# An antibody Fv against a Bermanella HPt domain

The target was an HPt domain-containing protein from Bermanella.

Target sequence: MSDWPSQLPGLDINQALTQLGGKKNLYLRLMGMFMDGHAQDAEHIRAAANNQDWTSVYEINHALKGVTGNIAATDLYQLCVALDAKLKQENHDVAEELDQMPGAMAQLLESVETVKNLPAE

Starting Fv, numbered sequentially along each chain: VH: EVQLVESGGGLVQPGGSLRLSCAASGFTFESYYAHWVRQAPGKGLEWVASINLLLETTYYADSVKGRFTISADTSKNTAYLQMNSLRAEDTAVYYCARDSGKYKPFEPGPMDYWGQGTLVTVSS VL: DIQMTQSPSSLSASVGDRVTITCRASQDIYNRLAWYQQKPGKAPKLLIYSATTLQSGVPSRFSGSRSGTDFTLTISSLQPEDFATYYCQQLWFDDTPSTFGQGTKVEIK

This is the structural model for those sequences.
């Protein structure tokens, strides 16, 4: 039977499956939820920040942090964690995080697409 | 129309057990949380337990850990609270509450719909 | 565990008064605070979430504010139907258990 890779760029599949009790179908469902609701988040976060709508920046990023943590999207997750911590402190000096998010998102989206094409149980 | 109906309350002796049910209609417990909150007579609200219905992860107040178990059957659109080793201080009206989904799917949101509650009395 | 200190425990007011109720969180919870109204024998009703956002169908005389870890519910002109007990709730912030304040009973003067 074809085994899943342990990781892909920006995605620690082994960590995610360990966290999810080995449930590949749940993992695939989380990937679908990510693609349906979060694929545009880097753009939406930037747009909210440009409008100085920091409540929206926090809410979008916090939801993204949750989903990236549960799918073990490690690179994007760490950016979300850094941004979340700054926003909790009312620190709006966040250009470093916002500038890196589009690249991390693009990498993740390619890896998610690869996982969606893997054989499930 | 959104509805939550709690059932299974009643009179029980200390050390006994009860199982509460929360049947939902007018919405589906999708990837959201379900909550149990209780209120002792003349007292305030106390959060008891929650479940993330997608991940099936569970959370408990310290006062009930090890004694209560929250669960759900999404095919029946129903949440449950198994209460074991009941004590007099567990006497309360138990509410089931819907998570609004404002911070879904991995963070609990405010509770926008509540049932009418079911009374649990733990007394000799 | 996050403690919510709600004050006052009760207050007396007349119709038309401005009423202010406060909650203080024992640590930073950002805007993850909700306000509920409960009348005797009834389930609680959500009024405000995210500290300041009014729930759909709630009258505009209710408002919420945040300053650091201090949160305020204001009723700008008290109505007869507003005599009730009010609770704040911190929502699970970074995996901490949810907690309610002890409540504030608003009574007719």
């Amino acid at each position: 039977m074809s085994d899943w890779p342990s990781q892909l760029p920006g995605l620690d599949i082994n960590q995610a499956l360990t966290q999810l009790g080995g449930k590949k179908n749940l993992y695939l469902r989380l990937m679908g939820m990510f693609m349906d609701g979060h694929a545009q988040d880097a753009e939406h976060i930037r747009a909210a920040a440009n409008n100085q709508d920091w409540t929206s920046v926090y809410e979008i990023n916090h939801a993204l942090k949750g989903v990236t943590g549960n799918i073990a999207a490690t690179d994007l997750y760490q950016l979300c964690v850094a941004l979340d911590a700054k926003l909790k402190q009312e620190n709006h000096d966040v250009a470093e995080e916002l500038d890196q998010m589009p690249g991390a998102m693009a990498q993740l989206l390619e890896s998610v697409e690869t996982v969606k094409n893997l054989p499930a149980e | 129309e959104v509805q939550l109906v709690e059932s299974g309350g009643g009179l029980v002796q200390p050390g006994g057990s009860l199982r509460l049910s929360c049947a939902a209609s007018g919405f589906t417990f999708e990837s959201y949380y379900a909550h149990w909150v209780r209120q002792a007579p003349g007292k305030g609200l106390e959060w008891v337990a929650s479940i993330n219905l997608l991940l099936e992860t569970t959370y408990y107040a310290d006062s009930v850990k090890g004694r209560f178990t929250i669960s759900a059957d999404t095919s029946k659109n129903t949440a449950y609270l198994q209460m074991n080793s009941l004590r007099a201080e567990d006497t309360a009206v138990y509410y089931c509450a819907r998570d609004s989904g404002k911070y879904k799917p991995f963070e609990p949101g405010p509770m926008d719909y509540w049932g009418q509650g079911t009374l649990v009395t733990v007394s000799s | 565990d996050i403690q919510m200190t709600q004050s006052p425990s009760s207050l007396s007011a007349s119709v038309g008064d401005r009423v202010t109720i406060t909650c203080r969180a024992s640590q930073d919870i950002y805007n993850r605070l909700a306000w509920y109204q409960q009348k005797p024998g009834k389930a609680p009703k959500l009024l405000i979430y995210s500290a300041t956002t009014l729930q759909s169908g709630v009258p505009s005389r209710f408002s919420g504010s945040r300053s650091g870890t201090d949160f305020t519910l204001t009723i700008s002109s008290l109505q007869p139907e507003d005599f009730a007990t009010y609770y704040c709730q911190q929502l699970w912030f970074d995996d901490t258990p949810s907690t309610f304040g002890q409540g504030t009973k608003v009574e007719i003067k």

All structures and effects reported here were computed predictions, not measurements.

## CDR-H3 and CDR-L1

In trial 1, VH E107Y and VH D112A together were predicted to benefit binding. In CDR-H3, E107 had hydrogen-bonded to target H62, whereas the broader tyrosine lay against H62, K65 and G66. Position 112 made no stable contact in either form. VH K102 and Y103 also reached target E59, while VH E56 lost its salt bridge to target K23. Neither mutation could be credited alone, and both entered the reference, the best design so far.

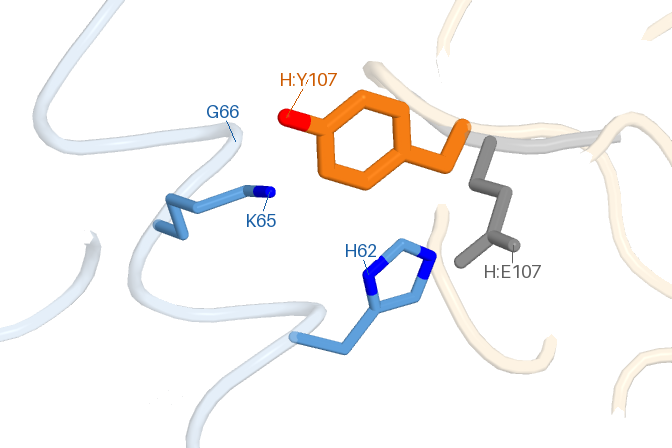
VH E107Y beside target H62, K65 and G66, with the old side chain gray, the new one orange and target residues blue. Throughout, dashed lines are the polar contacts of just the one model drawn; a bond that most other predictions lack is treated as absent in the text.

In trial 2, the binder bearing VL Y30K was predicted to hold the target far less well than the reference. This CDR-L1 tyrosine had rested on target Y58, L87 and K88; lysine kept only Y58, probably lacking the breadth of a ring. VL D28 also came near the like-charged target E90, and VH K102 and Y103 lost packing contacts.

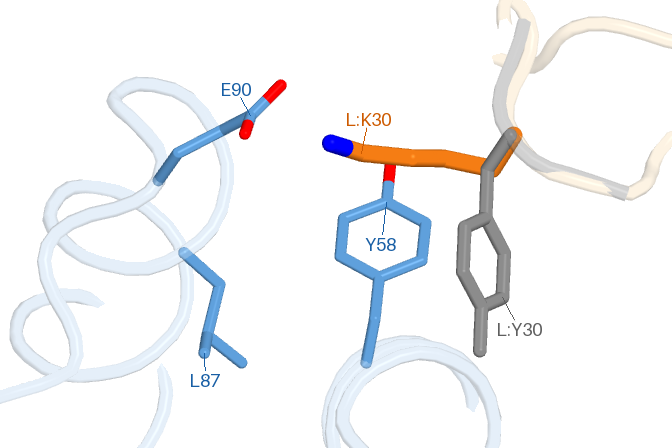
VL Y30K with target Y58, L87 and E90, the old binder overlaid on the new pose.

Trial 3 introduced VH Y107G, and the computed effect on binding was strongly unfavorable. The variant could not be placed reliably on the target. Glycine presumably left target H62, K65 and G66 uncovered and made the loop more flexible.

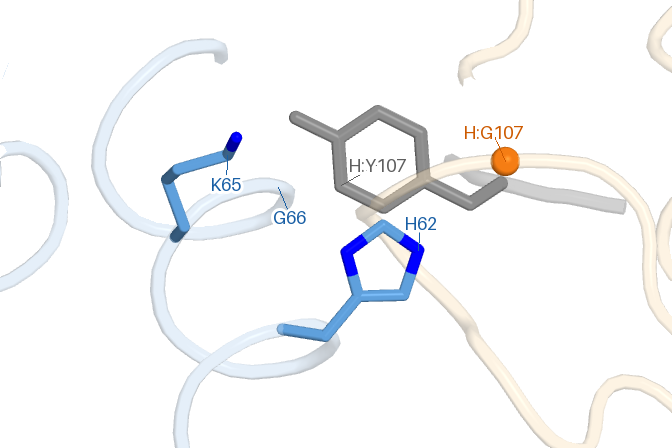
VH Y107G overlaid on the earlier pose, with target H62, K65 and G66.

For trial 4's VH F106R variant, predicted binding was severely impaired. The CDR-H3 phenylalanine had nestled against target L30, G66, V67 and N70, a largely nonpolar patch where glycine leaves room for a ring. No trustworthy complex emerged with arginine, whose charge would probably be costly to bury there.

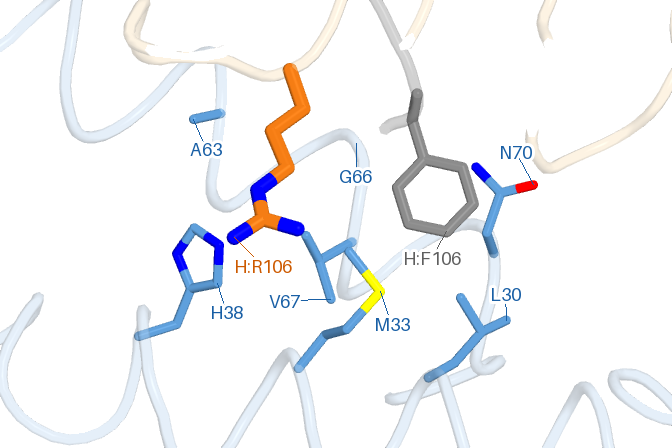
VH F106R overlaid on the earlier pose, with target L30, M33, H38, A63, G66, V67 and N70.

Following VH F106T and VL Y30E in trial 5, modelled affinity turned out far lower, and the binding position was again uncertain. A small polar side chain replaced the ring on target L30 and V67, and an acid replaced the ring on target Y58 and L87. Either change could have been responsible.

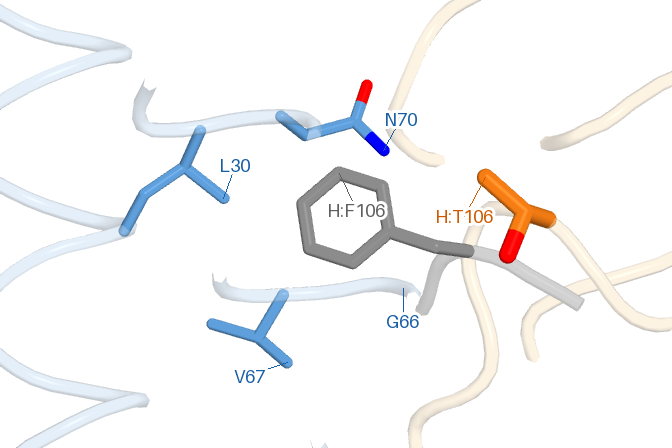
VH F106T overlaid on the earlier pose, with target L30, G66, V67 and N70.

With VH Y103D in trial 6, predicted binding got better. The CDR-H3 tyrosine had hydrogen-bonded to target E59 and packed against E59, H62 and A63, while aspartate made no lasting contact. VH K102 left target E59 and VH Y107 left K65, but in CDR-H2, VH L54 and L55 gained packing on target L30 and VH E56 regained K23. Removing the ring may have let the Fv seat differently. D103 joined the reference.

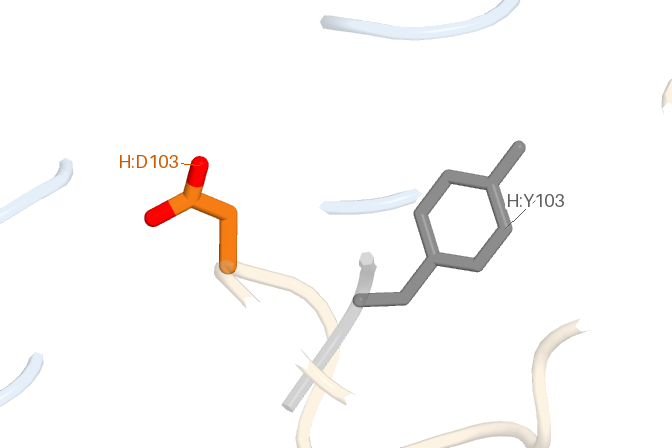
VH Y103D, the old binder overlaid on the new pose, with no target residue close enough to draw.

## CDR-H1, CDR-L3 and the H3 loop

In trial 7, VH E30D was predicted to be roughly neutral for binding. Neither acid at this CDR-H1 position engaged the target consistently, so shortening the side chain probably mattered little. The reference kept E30.

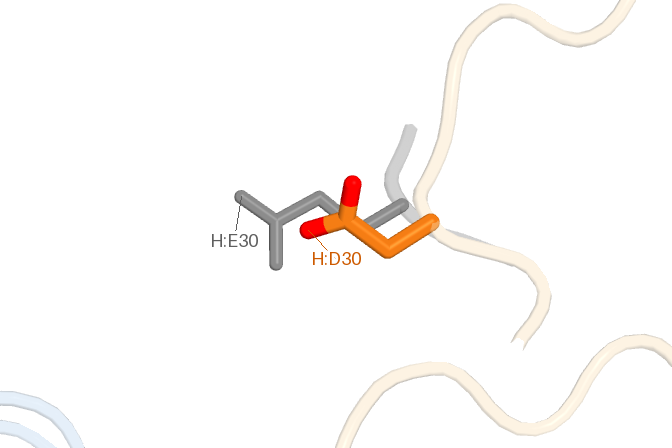
VH E30D, with no target residue close enough to draw.

In trial 8, the binder carrying VL D94W was expected to bind much more weakly than the reference. This CDR-L3 aspartate had formed salt bridges with target K65 and K88, despite lying near the acidic D84. Tryptophan yielded no dependable pose, plausibly because it added bulk and left the lysines without their partner.

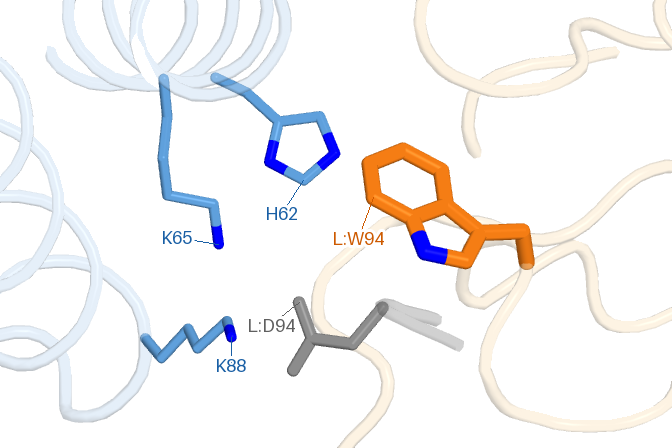
VL D94W overlaid on the earlier pose, with target H62, K65 and K88.

Trial 9 made VH F106L, with a strongly unfavorable effect on predicted binding. Leucine still touched target V67 and N70 but lost L30 and G66. Taken with the arginine and threonine variants, this suggested that hydrophobicity was not enough: the patch seemed to need the reach and flat face of phenylalanine.

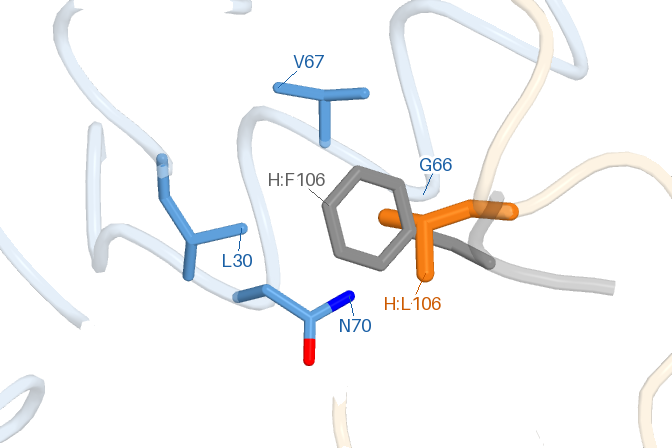
VH F106L with target L30, G66, V67 and N70.

Trial 10 combined VH D103Y and VL S98T, and modelled binding was impaired. The restored tyrosine returned to target E59, H62 and A63, while VL position 98 stayed out of steady contact. VH K102 and VL S50 also met E59, but VH L55 lost target L30, VH E56 lost K23, and VL F93 lost K88. This resembled trial 6 in reverse, although the pairing obscured each mutation's share.

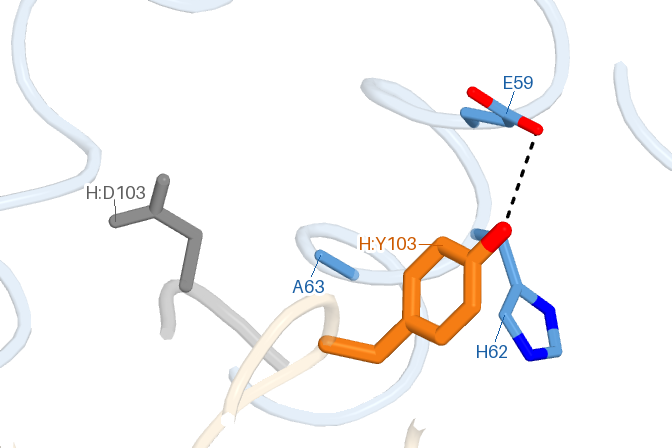
VH D103Y with target E59, H62 and A63, the old binder overlaid on the new pose.

## The helix around target L30 and M33

After VH L54Y in trial 11, computed affinity was far lower. The CDR-H2 leucine had fitted against target L26, R29, L30 and M33, whereas tyrosine only grazed L26 and R29. VL R32 gained target H62, but VL D94 lost its salt bridge to K88. The long, rigid ring probably fitted this helical surface poorly and disturbed distant contacts as well.

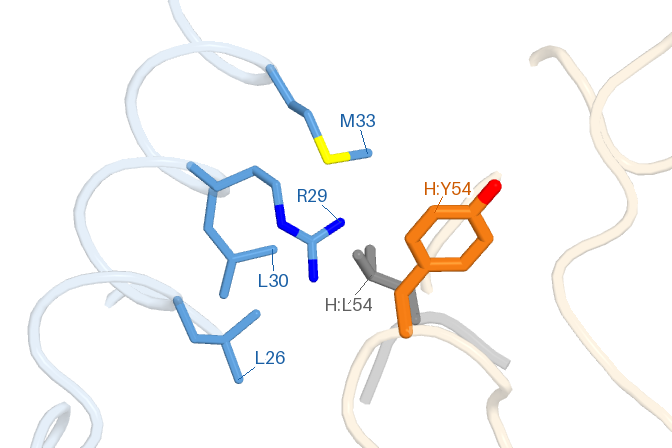
VH L54Y with target L26, R29, L30 and M33.

As for VH Y32L in trial 12, predicted binding got worse. The CDR-H1 tyrosine had leaned on target M33, and leucine, apparently too short, made no persistent contact. Aromatic rings often pack well against methionine, which may explain the value of this one.

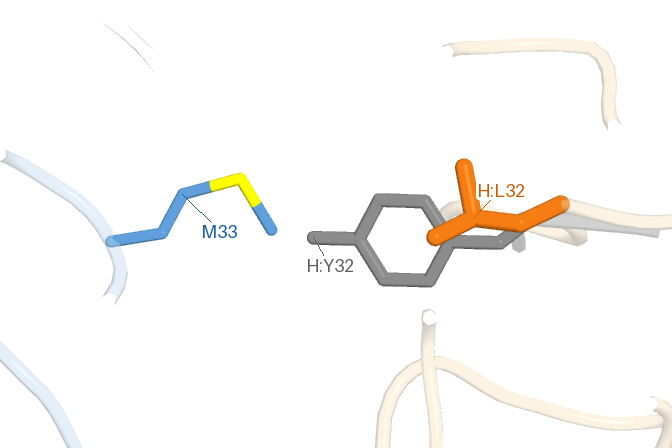
VH Y32L with target M33.

## Around target K88 and E59

In trial 13, VL F93N was predicted to help binding. The CDR-L3 phenylalanine had packed against target K88, and asparagine hydrogen-bonded to it instead. VL D28 also gained packing on K88, and VL R32 on target H62. A small polar partner seemed to suit the lysine better than a ring did, and N93 was carried into the reference.

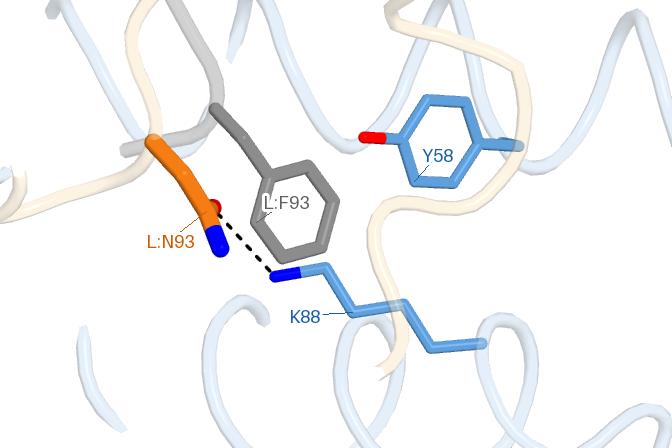
VL F93N with target Y58 and K88.

In trial 14, the binder with VH E30D and VH D103Y was modelled as binding far worse than the reference. E30 had only brushed target R29, and aspartate lost that touch. Y103 again engaged target E59 and H62, with VH K102 and VL S50 also bonding to E59, while VL D28 left target K88. These contacts did not explain so large a drop, particularly as E30D had been neutral earlier.

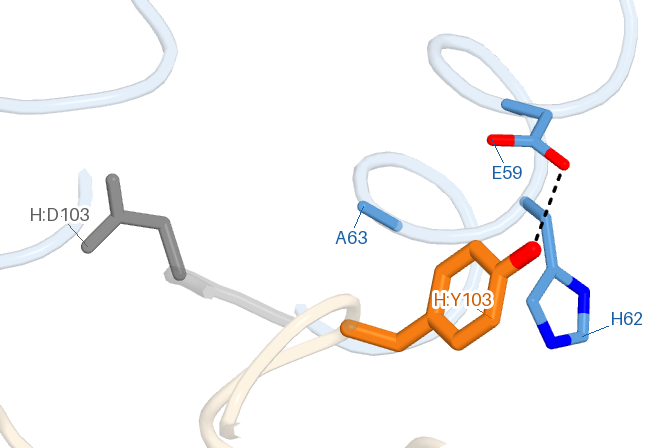
VH D103Y with target E59, H62 and A63, the old binder overlaid on the new pose.

Trial 15 paired VH E56D with VH D103Y, and the predicted effect on binding was unfavorable. Aspartate kept the charge of E56 but lost the salt bridge to target K23, perhaps through shorter reach. Y103 contacted target E59 and H62, and VL R32 hydrogen-bonded to H62. The cost of E56D could not be separated from that of the tyrosine.

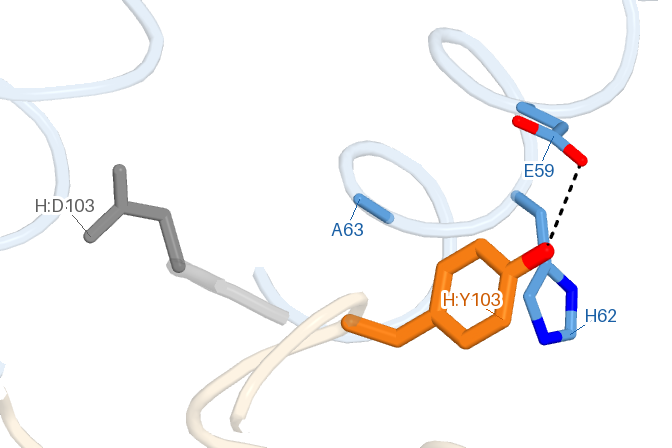
VH D103Y with target E59, H62 and A63, the old binder overlaid on the new pose.

With VH D103Y alone in trial 16, predicted binding was impaired. Tyrosine hydrogen-bonded to target E59 and packed on E59 and H62, where aspartate had made no stable contact. The contacts did not explain the loss, but the result agreed with every earlier comparison at this position: touching more of the target was not necessarily better.

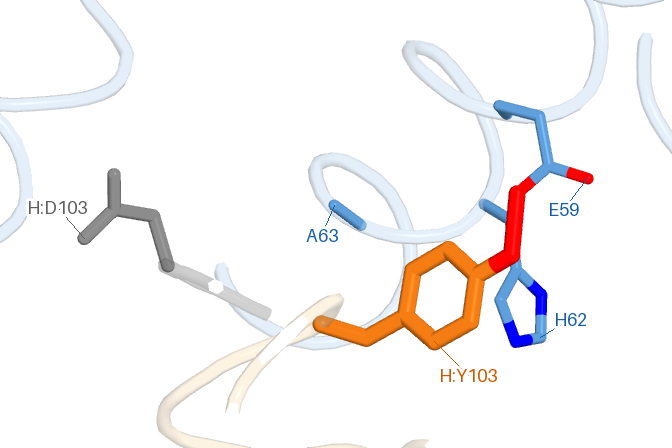
VH D103Y with target E59, H62 and A63, the old binder overlaid on the new pose.

## The whole interface

The best design carried VH Y103D, E107Y and D112A with VL F93N. It was predicted to bind far better than the starting Fv, with a confidently modelled interface.

Its sequence: VH: EVQLVESGGGLVQPGGSLRLSCAASGFTFESYYAHWVRQAPGKGLEWVASINLLLETTYYADSVKGRFTISADTSKNTAYLQMNSLRAEDTAVYYCARDSGKDKPFYPGPMAYWGQGTLVTVSS VL: DIQMTQSPSSLSASVGDRVTITCRASQDIYNRLAWYQQKPGKAPKLLIYSATTLQSGVPSRFSGSRSGTDFTLTISSLQPEDFATYYCQQLWNDDTPSTFGQGTKVEIK

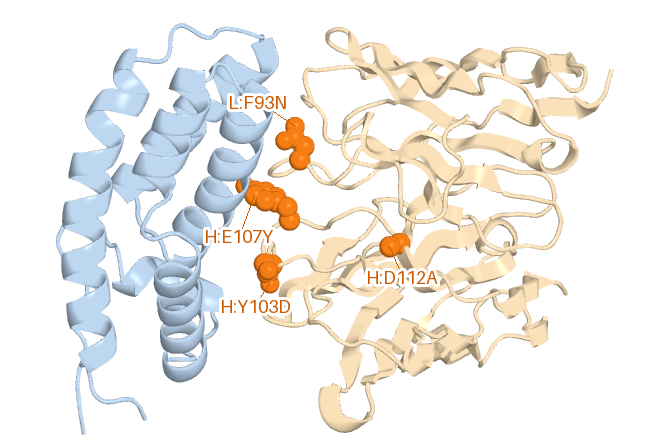
The final complex, with the target pale blue, the binder pale orange and side chains changed from the start as orange spheres.

The predictions favored well-fitted nonpolar side chains on the target's hydrophobic surface: phenylalanine at VH 106 against L30, G66, V67 and N70, and leucine at VH 54 against L26, R29, L30 and M33, supported by VH L55 and P105. They favored tyrosine at VH 107 over target H62 and G66, at VL 30 over Y58, L87 and K88, and at VH 32 near M33.

The target's lysines were best served by polar or acidic partners: VL D94 for K65, VL N93 for K88 and, less certainly, VH E56 for K23. The predictions argued against shrinking or charging the key aromatic residues and against bulky rings at VH 54 or VL 94. At VH 103 they preferred aspartate to tyrosine, despite the tyrosine's attractive contacts with target E59.